The starting design is a 74-residue minibinder against a DUF6894 domain-containing protein from Methylobacteriaceae. Its third strand pairs with a target strand to extend the sheet, while its helix lies along a target helix.

Target: MTLPRYYFDIEDETVVPDTEGRVLPDRAAARIEALARGADFAADPEKLGGAGVVVVTVRDAPDRVVMRLRLVCQIEDLVD

Starting design: SFEFEEEFNENGFVVVFVDLSKDGSEITVTVLFVIKPGGKPPTLEEKSKVIYEVLLKVAKIVKEEEEEEEEEEN

Computed backbone of the complex, before any changes:
């Protein structure tokens, strides 16, 4: 009996693969971790100068994507 | 799926849309900064802080909804 290991690749203009991963009990926990990883990425203002879309891809095997988080940041000016 | 609004300073507020697919495998979080008339757009540091706090809040809400669904199913 082993808990799954999930990998969290982050992509804005380039892909930063996660080579270490994290052991988590299930996909619900992996979803929460993906959101936390996205938040940590956004906490660096230098990384937010990109295209305005960040994708966190969650894998539980080298070729098996189980989940994807997409963060979209937009700005709207309220003018006349 | 759900949405909420929060002020980020005197220049405006954010509207957050969270779209979860039926099986939970696709999550889209849209953070829309809405600038009041005469307001200034947020700096990169302001955007970074708001997005960070929004994602932590989204994570908390998603976790609470998952726990409620488990209770309703059994």
């Amino acid at each position: 009996m082993t808990l799954p290991r999930y990998y969290f690749d982050i992509e804005d203009e380039t892909v930063v693969p996660d080579t270490e991963g994290r052991v988590l009990p299930d996909r619900a926990a992996a979803r929460i971790e993906a959101l936390a990883r996205g938040a940590d990425f956004a906490a660096d203002p230098e990384k937010l100068g990109g295209a305005g879309v960040v994708v966190v891809t969650v894998r539980d095997a080298p070729d098996r994507v189980v989940m994807r988080l997409r963060l979209v940041c937009q700005i709207e000016d309220l003018v006349d | 799926s759900f949405e909420f609004e929060e002020e980020f300073n005197e220049n405006g507020f954010v509207v957050v849309f969270v779209d979860l697919s039926k099986d939970g495998s696709e999550i889209t979080v849209t953070v829309l900064f809405v600038i009041k008339p005469g307001g200034k757009p947020p700096t990169l540091e302001e955007k970074s802080k708001v997005i960070y706090e929004v994602l932590l809040k989204v994570a908390k809400i998603v976790k609470e909804e998952e726990e409620e669904e488990e209770e309703e199913e059994n």

Binder residues S25 to I35 form a ladder of backbone hydrogen bonds with target R68 to L78. Alongside it, binder I51, Y52, L55 and V62 cover a largely nonpolar surface that includes target I32, A39, A42 and L71. All structures and effects described here come from a structural model, so they are plausible predictions that no measurement has confirmed. Each variant mutates the running best, initially the starting design, and is compared with it.

## Variant 1

In L20->I + E45->K + I51->T, the original L20 grazes target R31, E45 rests on target P45, and I51 contacts target A42, L71 and C73. Predicted affinity is about the same, so the starting design stays. T51 trades target C73 for L48, and binder K47 gains a hydrogen bond to the target L48 backbone, which may offset the smaller side chain.

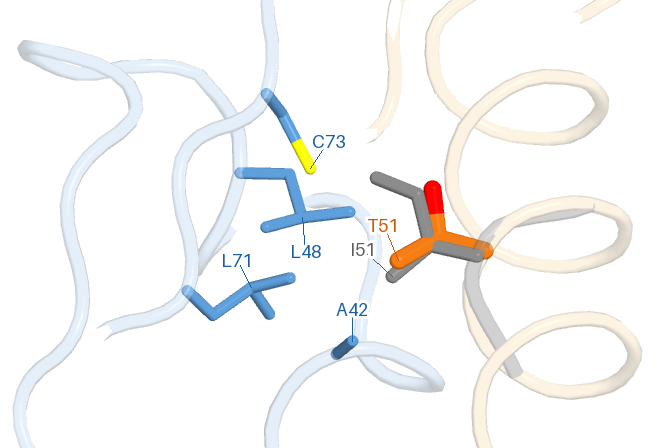
I51->T near target A42, L48, L71 and C73, with the old side chain gray, the new one orange and target residues blue. Dashes in these pictures mark polar contacts in a single prediction; the text follows the consensus of the predictions, so the two can differ.

## Variant 2

F33->R + I35->V alters the pairing strand, where F33 lies against target C73 and I75, and I35 makes backbone bonds to target E76 and L78. The variant underperforms in silico and is dropped. R33 keeps its backbone bonds but leaves target C73, while V35 loses its place in the ladder. The end of the strand probably loosens.

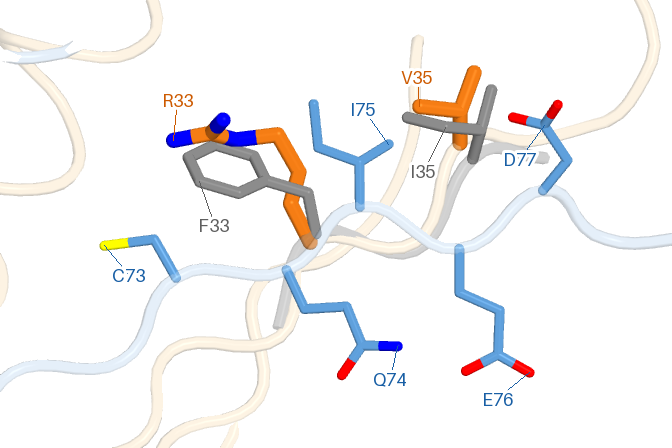
F33->R + I35->V beside target C73 to D77.

## Variant 3

Before L32->N + K47->I + E66->Q, L32 touches target Q74 and I75, K47 brushes target L48, C73 and I75, and E66 meets target A28 and forms a salt bridge with target R31. Predicted affinity is higher, making this the running best. N32 hydrogen-bonds to target E76, and Q66 to target R31 and the A28 backbone, while I47 stays peripheral. Amides both donate and accept hydrogen bonds, which may suit these polar edges, though no mutation is isolated.

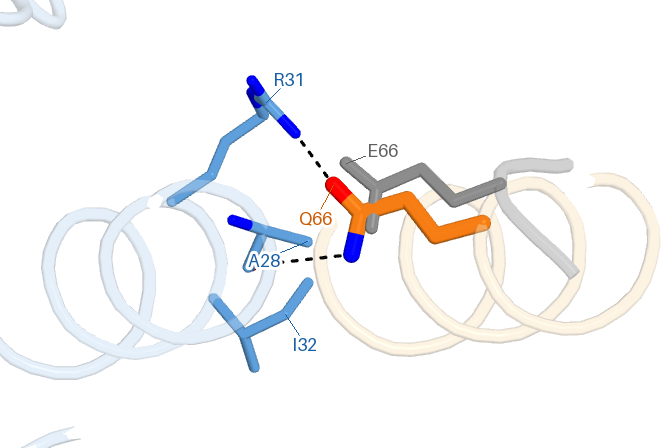
E66->Q with target A28, R31 and I32.

## Variant 4

I27->Y + E45->V replaces a strand isoleucine nestled among target R31, M67 and L69, and the helix glutamate on target P45. The result is a predicted loss, and neither is kept. V45 still meets target P45, but Y27 loses target M67, suggesting that the ring fits this site less well.

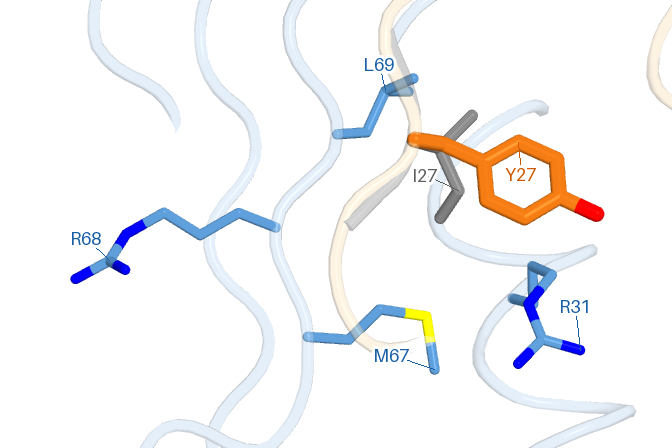
I27->Y among target R31, M67, R68 and L69.

## Variant 5

V29->I + E70->F changes a strand valine that touches target L71 and a helix glutamate near the like-charged target D26. Predicted binding hardly moves, and the running best stands. I29 adds target L69, while F70 finds no lasting partner. Any benefit may be cancelled as binder E26 and T30 lose contact with target R70 and V72, respectively.

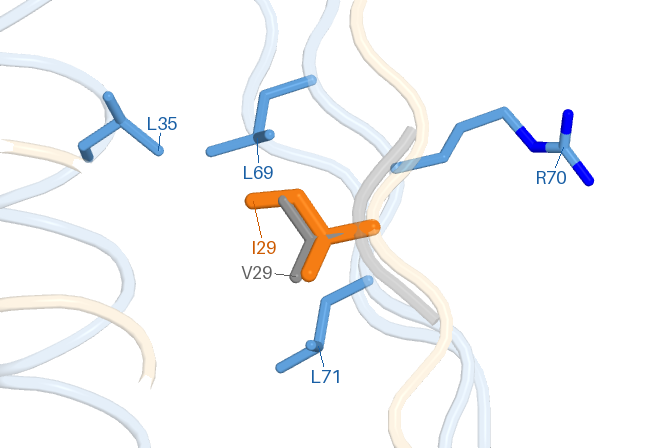
V29->I near target L35, L69, R70 and L71.

## Variant 6

L20->M + V29->I again changes the valine on target L71, now with the leucine that skims target R31. The variant ties in silico and is set aside. M20 remains marginal and I29 again reaches target L69, so the extra methyl group seems tolerated without being useful.

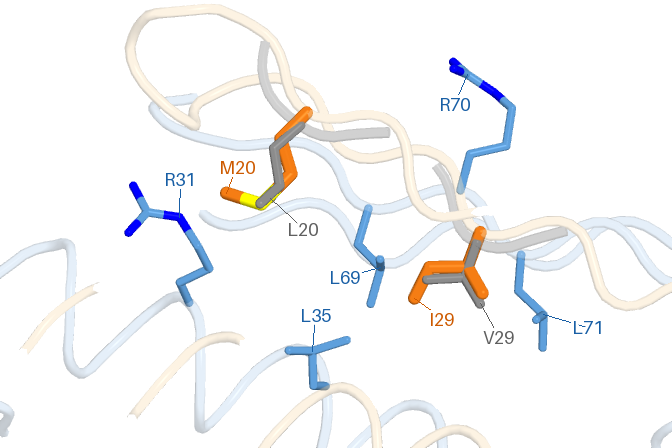
L20->M + V29->I with target R31, L35, L69 and L71.

## Variant 7

In T30->V + K36->Y + P41->E, T30 sits on target V72, K36 grazes target L78, and loop residue P41 has no stable partner. The set is predicted to boost binding and is carried forward. V30 offers target V72 a wholly nonpolar neighbour, Y36 stays marginal, and E41 reaches target I75 and D77. Better packing may outweigh the repulsion between the two acids.

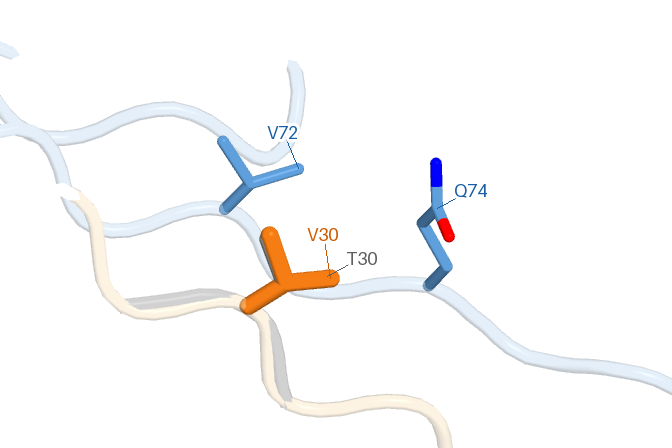
T30->V beside target V72 and Q74.

## Variant 8

L20->I + G24->K + L44->K involves a leucine near target R31, a loop glycine whose backbone bonds to that arginine, and a helix leucine brushing target P45 and L48. Predicted affinity is essentially unchanged, so none is kept. K24 retains the bond and leans on target R31, I20 loses touch, and K44 makes only glancing contacts. These edge contacts probably count for little.

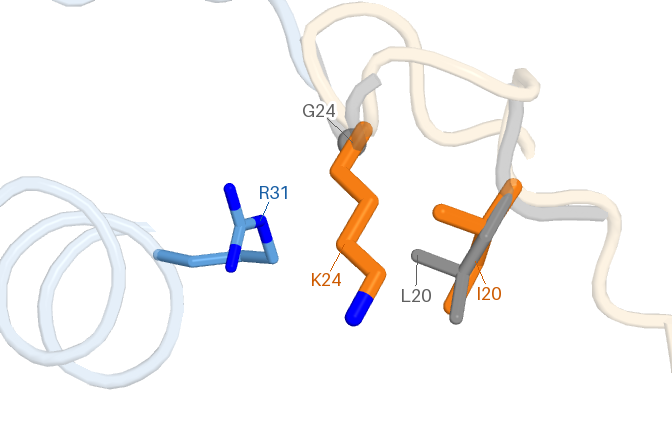
G24->K + L20->I around target R31.

## Variant 9

V15->D + Y52->S replaces a valine outside the interface and a helix tyrosine covering target A39 and A43. Neither gain nor loss is predicted, and the running best holds. S52 still touches target A43 and hydrogen-bonds to the target A39 backbone, perhaps compensating for the missing ring.

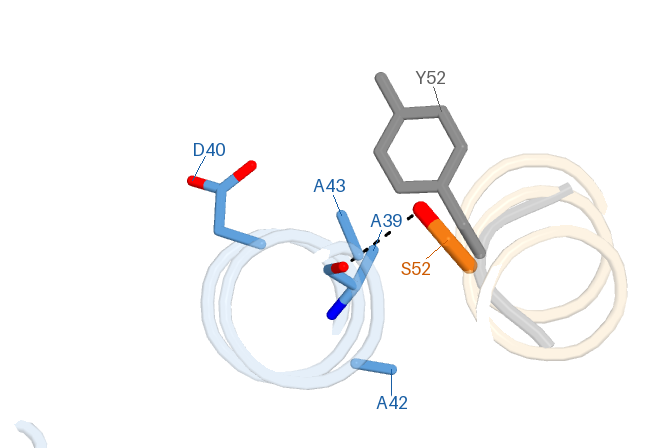
Y52->S facing target A39, D40, A42 and A43.

## Variant 10

F33->Q + I35->S + V62->L removes the ring on target C73 and I75, the isoleucine paired with target E76 and L78, and the valine against target I32 and L35. Predicted affinity is far lower, and the set is discarded. Q33 loses target C73, S35 loses its backbone bonds, and L62 shifts to target R31. As in variant 2, the strand end probably frays, and binder G24 and E26 also lose bonds at the opposite end.

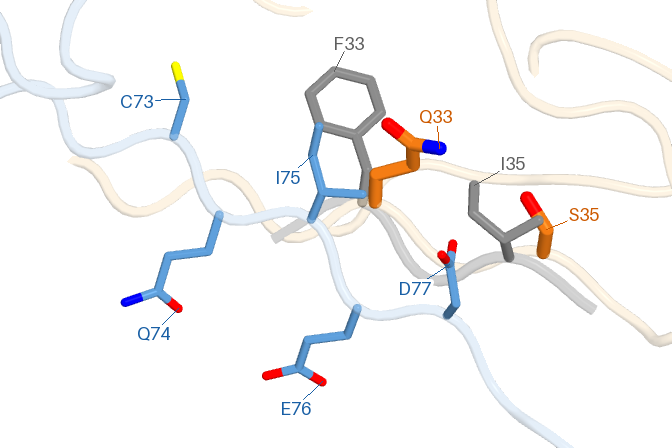
F33->Q + I35->S along target C73 to D77.

## Variant 11

E6->I + V54->A changes a first-strand residue and a helix residue, neither in lasting contact with the target. The pair outperforms in silico and becomes the running best. The new residues also stay clear of the target, though binder P42 now meets target I75. Direct contacts do not explain the result; a subtle adjustment of the binder's fold is possible.

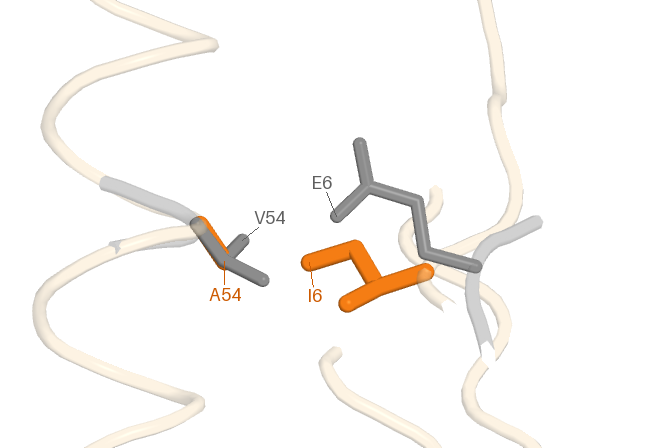
E6->I + V54->A, with no target residue close enough to draw.

## Variant 12

With E41->L + Q66->E, the binder gives up the glutamate on target I75 and D77 and the glutamine bonded to target A28 and R31. This is predicted to diminish binding and is not adopted. L41 relieves the charge repulsion but loses target I75. E66 regains its salt bridge but loses the bond to the target A28 backbone, plausibly because a carboxylate cannot donate a hydrogen bond.

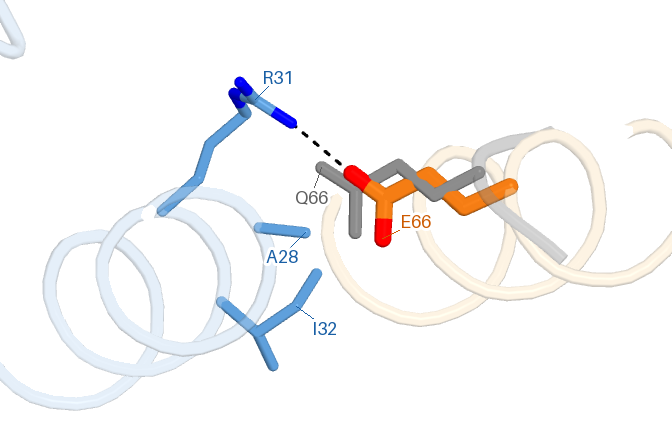
Q66->E near target A28, R31 and I32.

## Variant 13

V29->W + L55->S alters two residues that converge on target L71, with L55 also covering target G38 and A39. A large predicted loss follows, leaving the running best in place. W29 spreads to target L35, L69 and R70, while S55 keeps only target A39. Crowding by tryptophan, a polar gap left by serine, or both could be responsible.

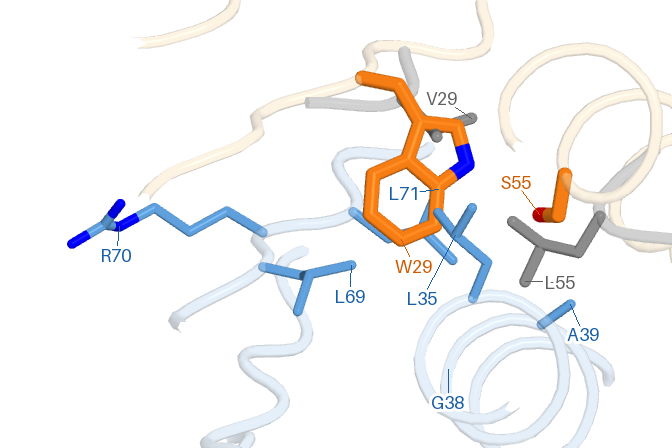
V29->W + L55->S among target L35, G38, A39, L69 and L71.

## Variant 14

In E41->L + I51->T + E53->S, E41 contacts target I75 and D77, I51 contacts target A42, L71 and C73, and E53 has no steady partner. Predicted affinity stays level, and nothing is carried forward. T51 keeps the same neighbours, S53 gains none, and L41 again loses target I75. Tolerance of L41 here hints that Q66->E drives the predicted loss in variant 12.

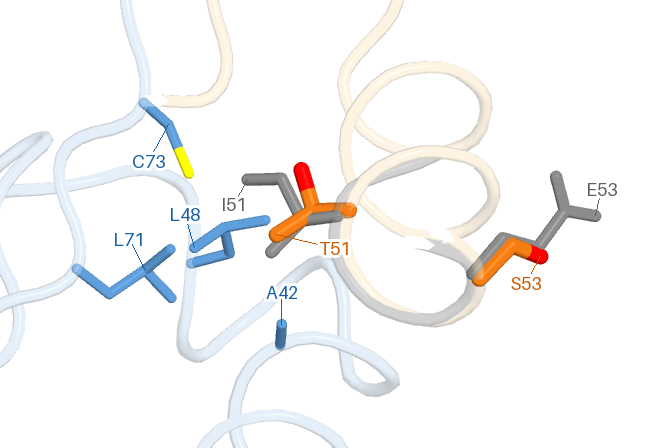
I51->T + E53->S with target A42, L48, L71 and C73.

## Variant 15

E7->P + G24->K changes two loop residues, of which only G24 engages the target, through its backbone bond to target R31. The variant performs comparably in silico and is not kept. P7 remains out of contact, and K24 again lies against target R31. The bond survives, presumably because it needs no particular side chain.

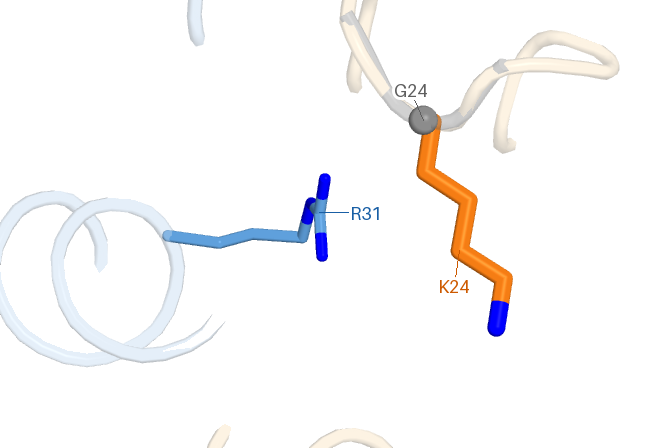
G24->K beside target R31.

## Variant 16

E26->D + I27->L shortens the acid that forms a salt bridge with target R68 and reshapes the side chain among target R31, M67 and L69. Predicted binding is similar, so the running best remains. D26 scarcely reaches target R68, and L27 exchanges target M67 for L35. Either the bridge matters little or the new packing makes up for it.

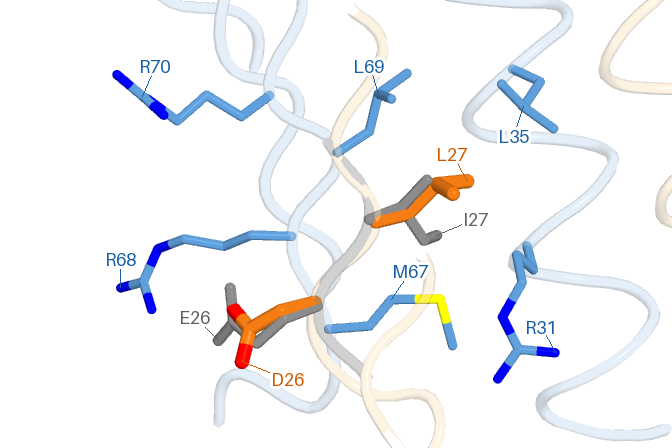
E26->D + I27->L near target R31, L35, M67, R68 and L69.

## Variant 17

F33->K + L55->W + V62->E replaces three nonpolar residues: F33 on target C73 and I75, L55 on target G38, A39 and L71, and V62 on target I32 and L35. The set is predicted to diminish binding sharply and is rejected. W55 touches more of the target and E62 forms a salt bridge with target R31, but K33 loses its backbone bonds. The additions apparently cannot replace strand pairing, and the tryptophan may itself crowd the interface.

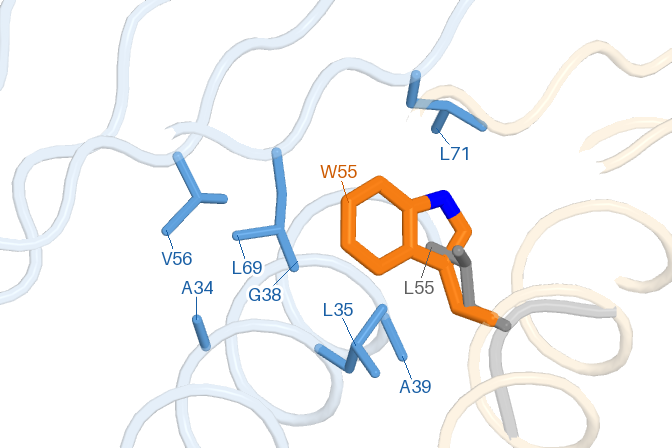
L55->W against target L35, G38, A39, L69 and L71.

## Variant 18

L44->K + I51->V changes the helix where L44 touches target L48 and I51 meets target A42, L71 and C73. A predicted gain makes this the running best. K44 rests on target P45 and forms a salt bridge with target E46, while V51 keeps the old contacts and adds target L48. K44 makes no such bridge in variant 8, so the smaller valine may help the helix settle within reach.

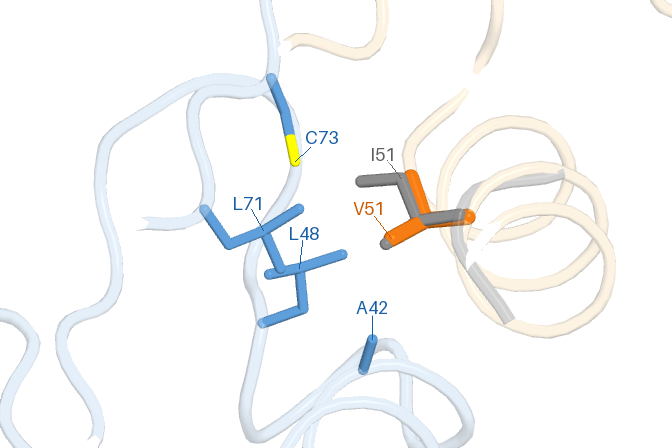
I51->V among target A42, L48, L71 and C73.

## Variant 19

I47->P + Y52->R replaces helix residues that touch target G50 and target A39 and A43, respectively. The variant underperforms by a wide margin in silico and is dropped. P47 loses steady contact and R52 keeps only target A39. Proline lacks the backbone hydrogen a helix relies on, so distortion is a likely cause, although arginine may also suit the alanine patch poorly.

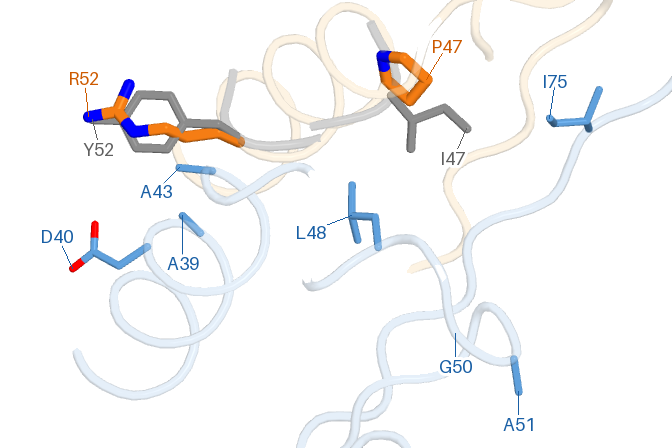
I47->P + Y52->R near target A39, A43, L48 and G50.

## The final design

The overall best is variant 18, whose predicted affinity is far higher than that of the start and whose interface is modelled with confidence. It carries E6->I + T30->V + L32->N + K36->Y + P41->E + L44->K + K47->I + I51->V + V54->A + E66->Q.

Final design: SFEFEIEFNENGFVVVFVDLSKDGSEITVVVNFVIYPGGKEPTKEEISKVVYEALLKVAKIVKEEQEEEEEEEN

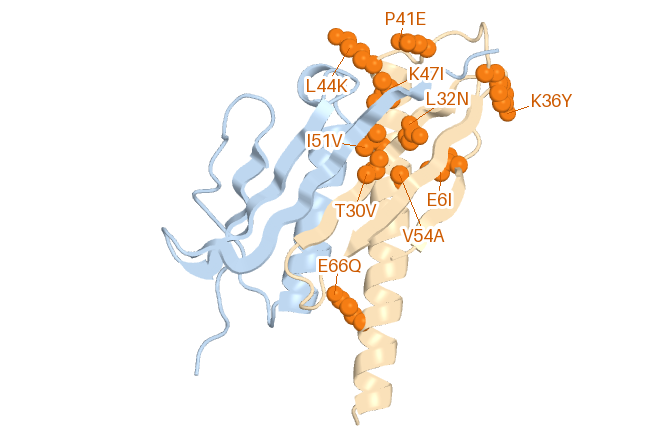
The final complex, with the target pale blue, the binder pale orange and side chains that differ from the start as orange spheres.

## What this target wants

The predictions favor an unbroken backbone pairing between binder residues 25 to 35 and target R68 to L78, with F33 and I35 retained at its end. Beside it, they favor moderately sized aliphatic side chains at binder positions 27, 29, 51, 55 and 62, covering the nonpolar surface between the target's helix and strand.

Around this core, predicted gains accompany binder valine 30 against target V72, amides at binder positions 32 and 66 for target E76, A28 and R31, and binder lysine 44 reaching target E46. Each arrives with other mutations, so its own contribution is uncertain.

The predictions disfavor combinations that put polar residues at binder position 33, shrink position 35, place bulky rings at 27, 29 or 55, or introduce proline at 47. Touching more of the target brings no predicted benefit when it comes at the expense of the strand pairing or the fit of the nonpolar core.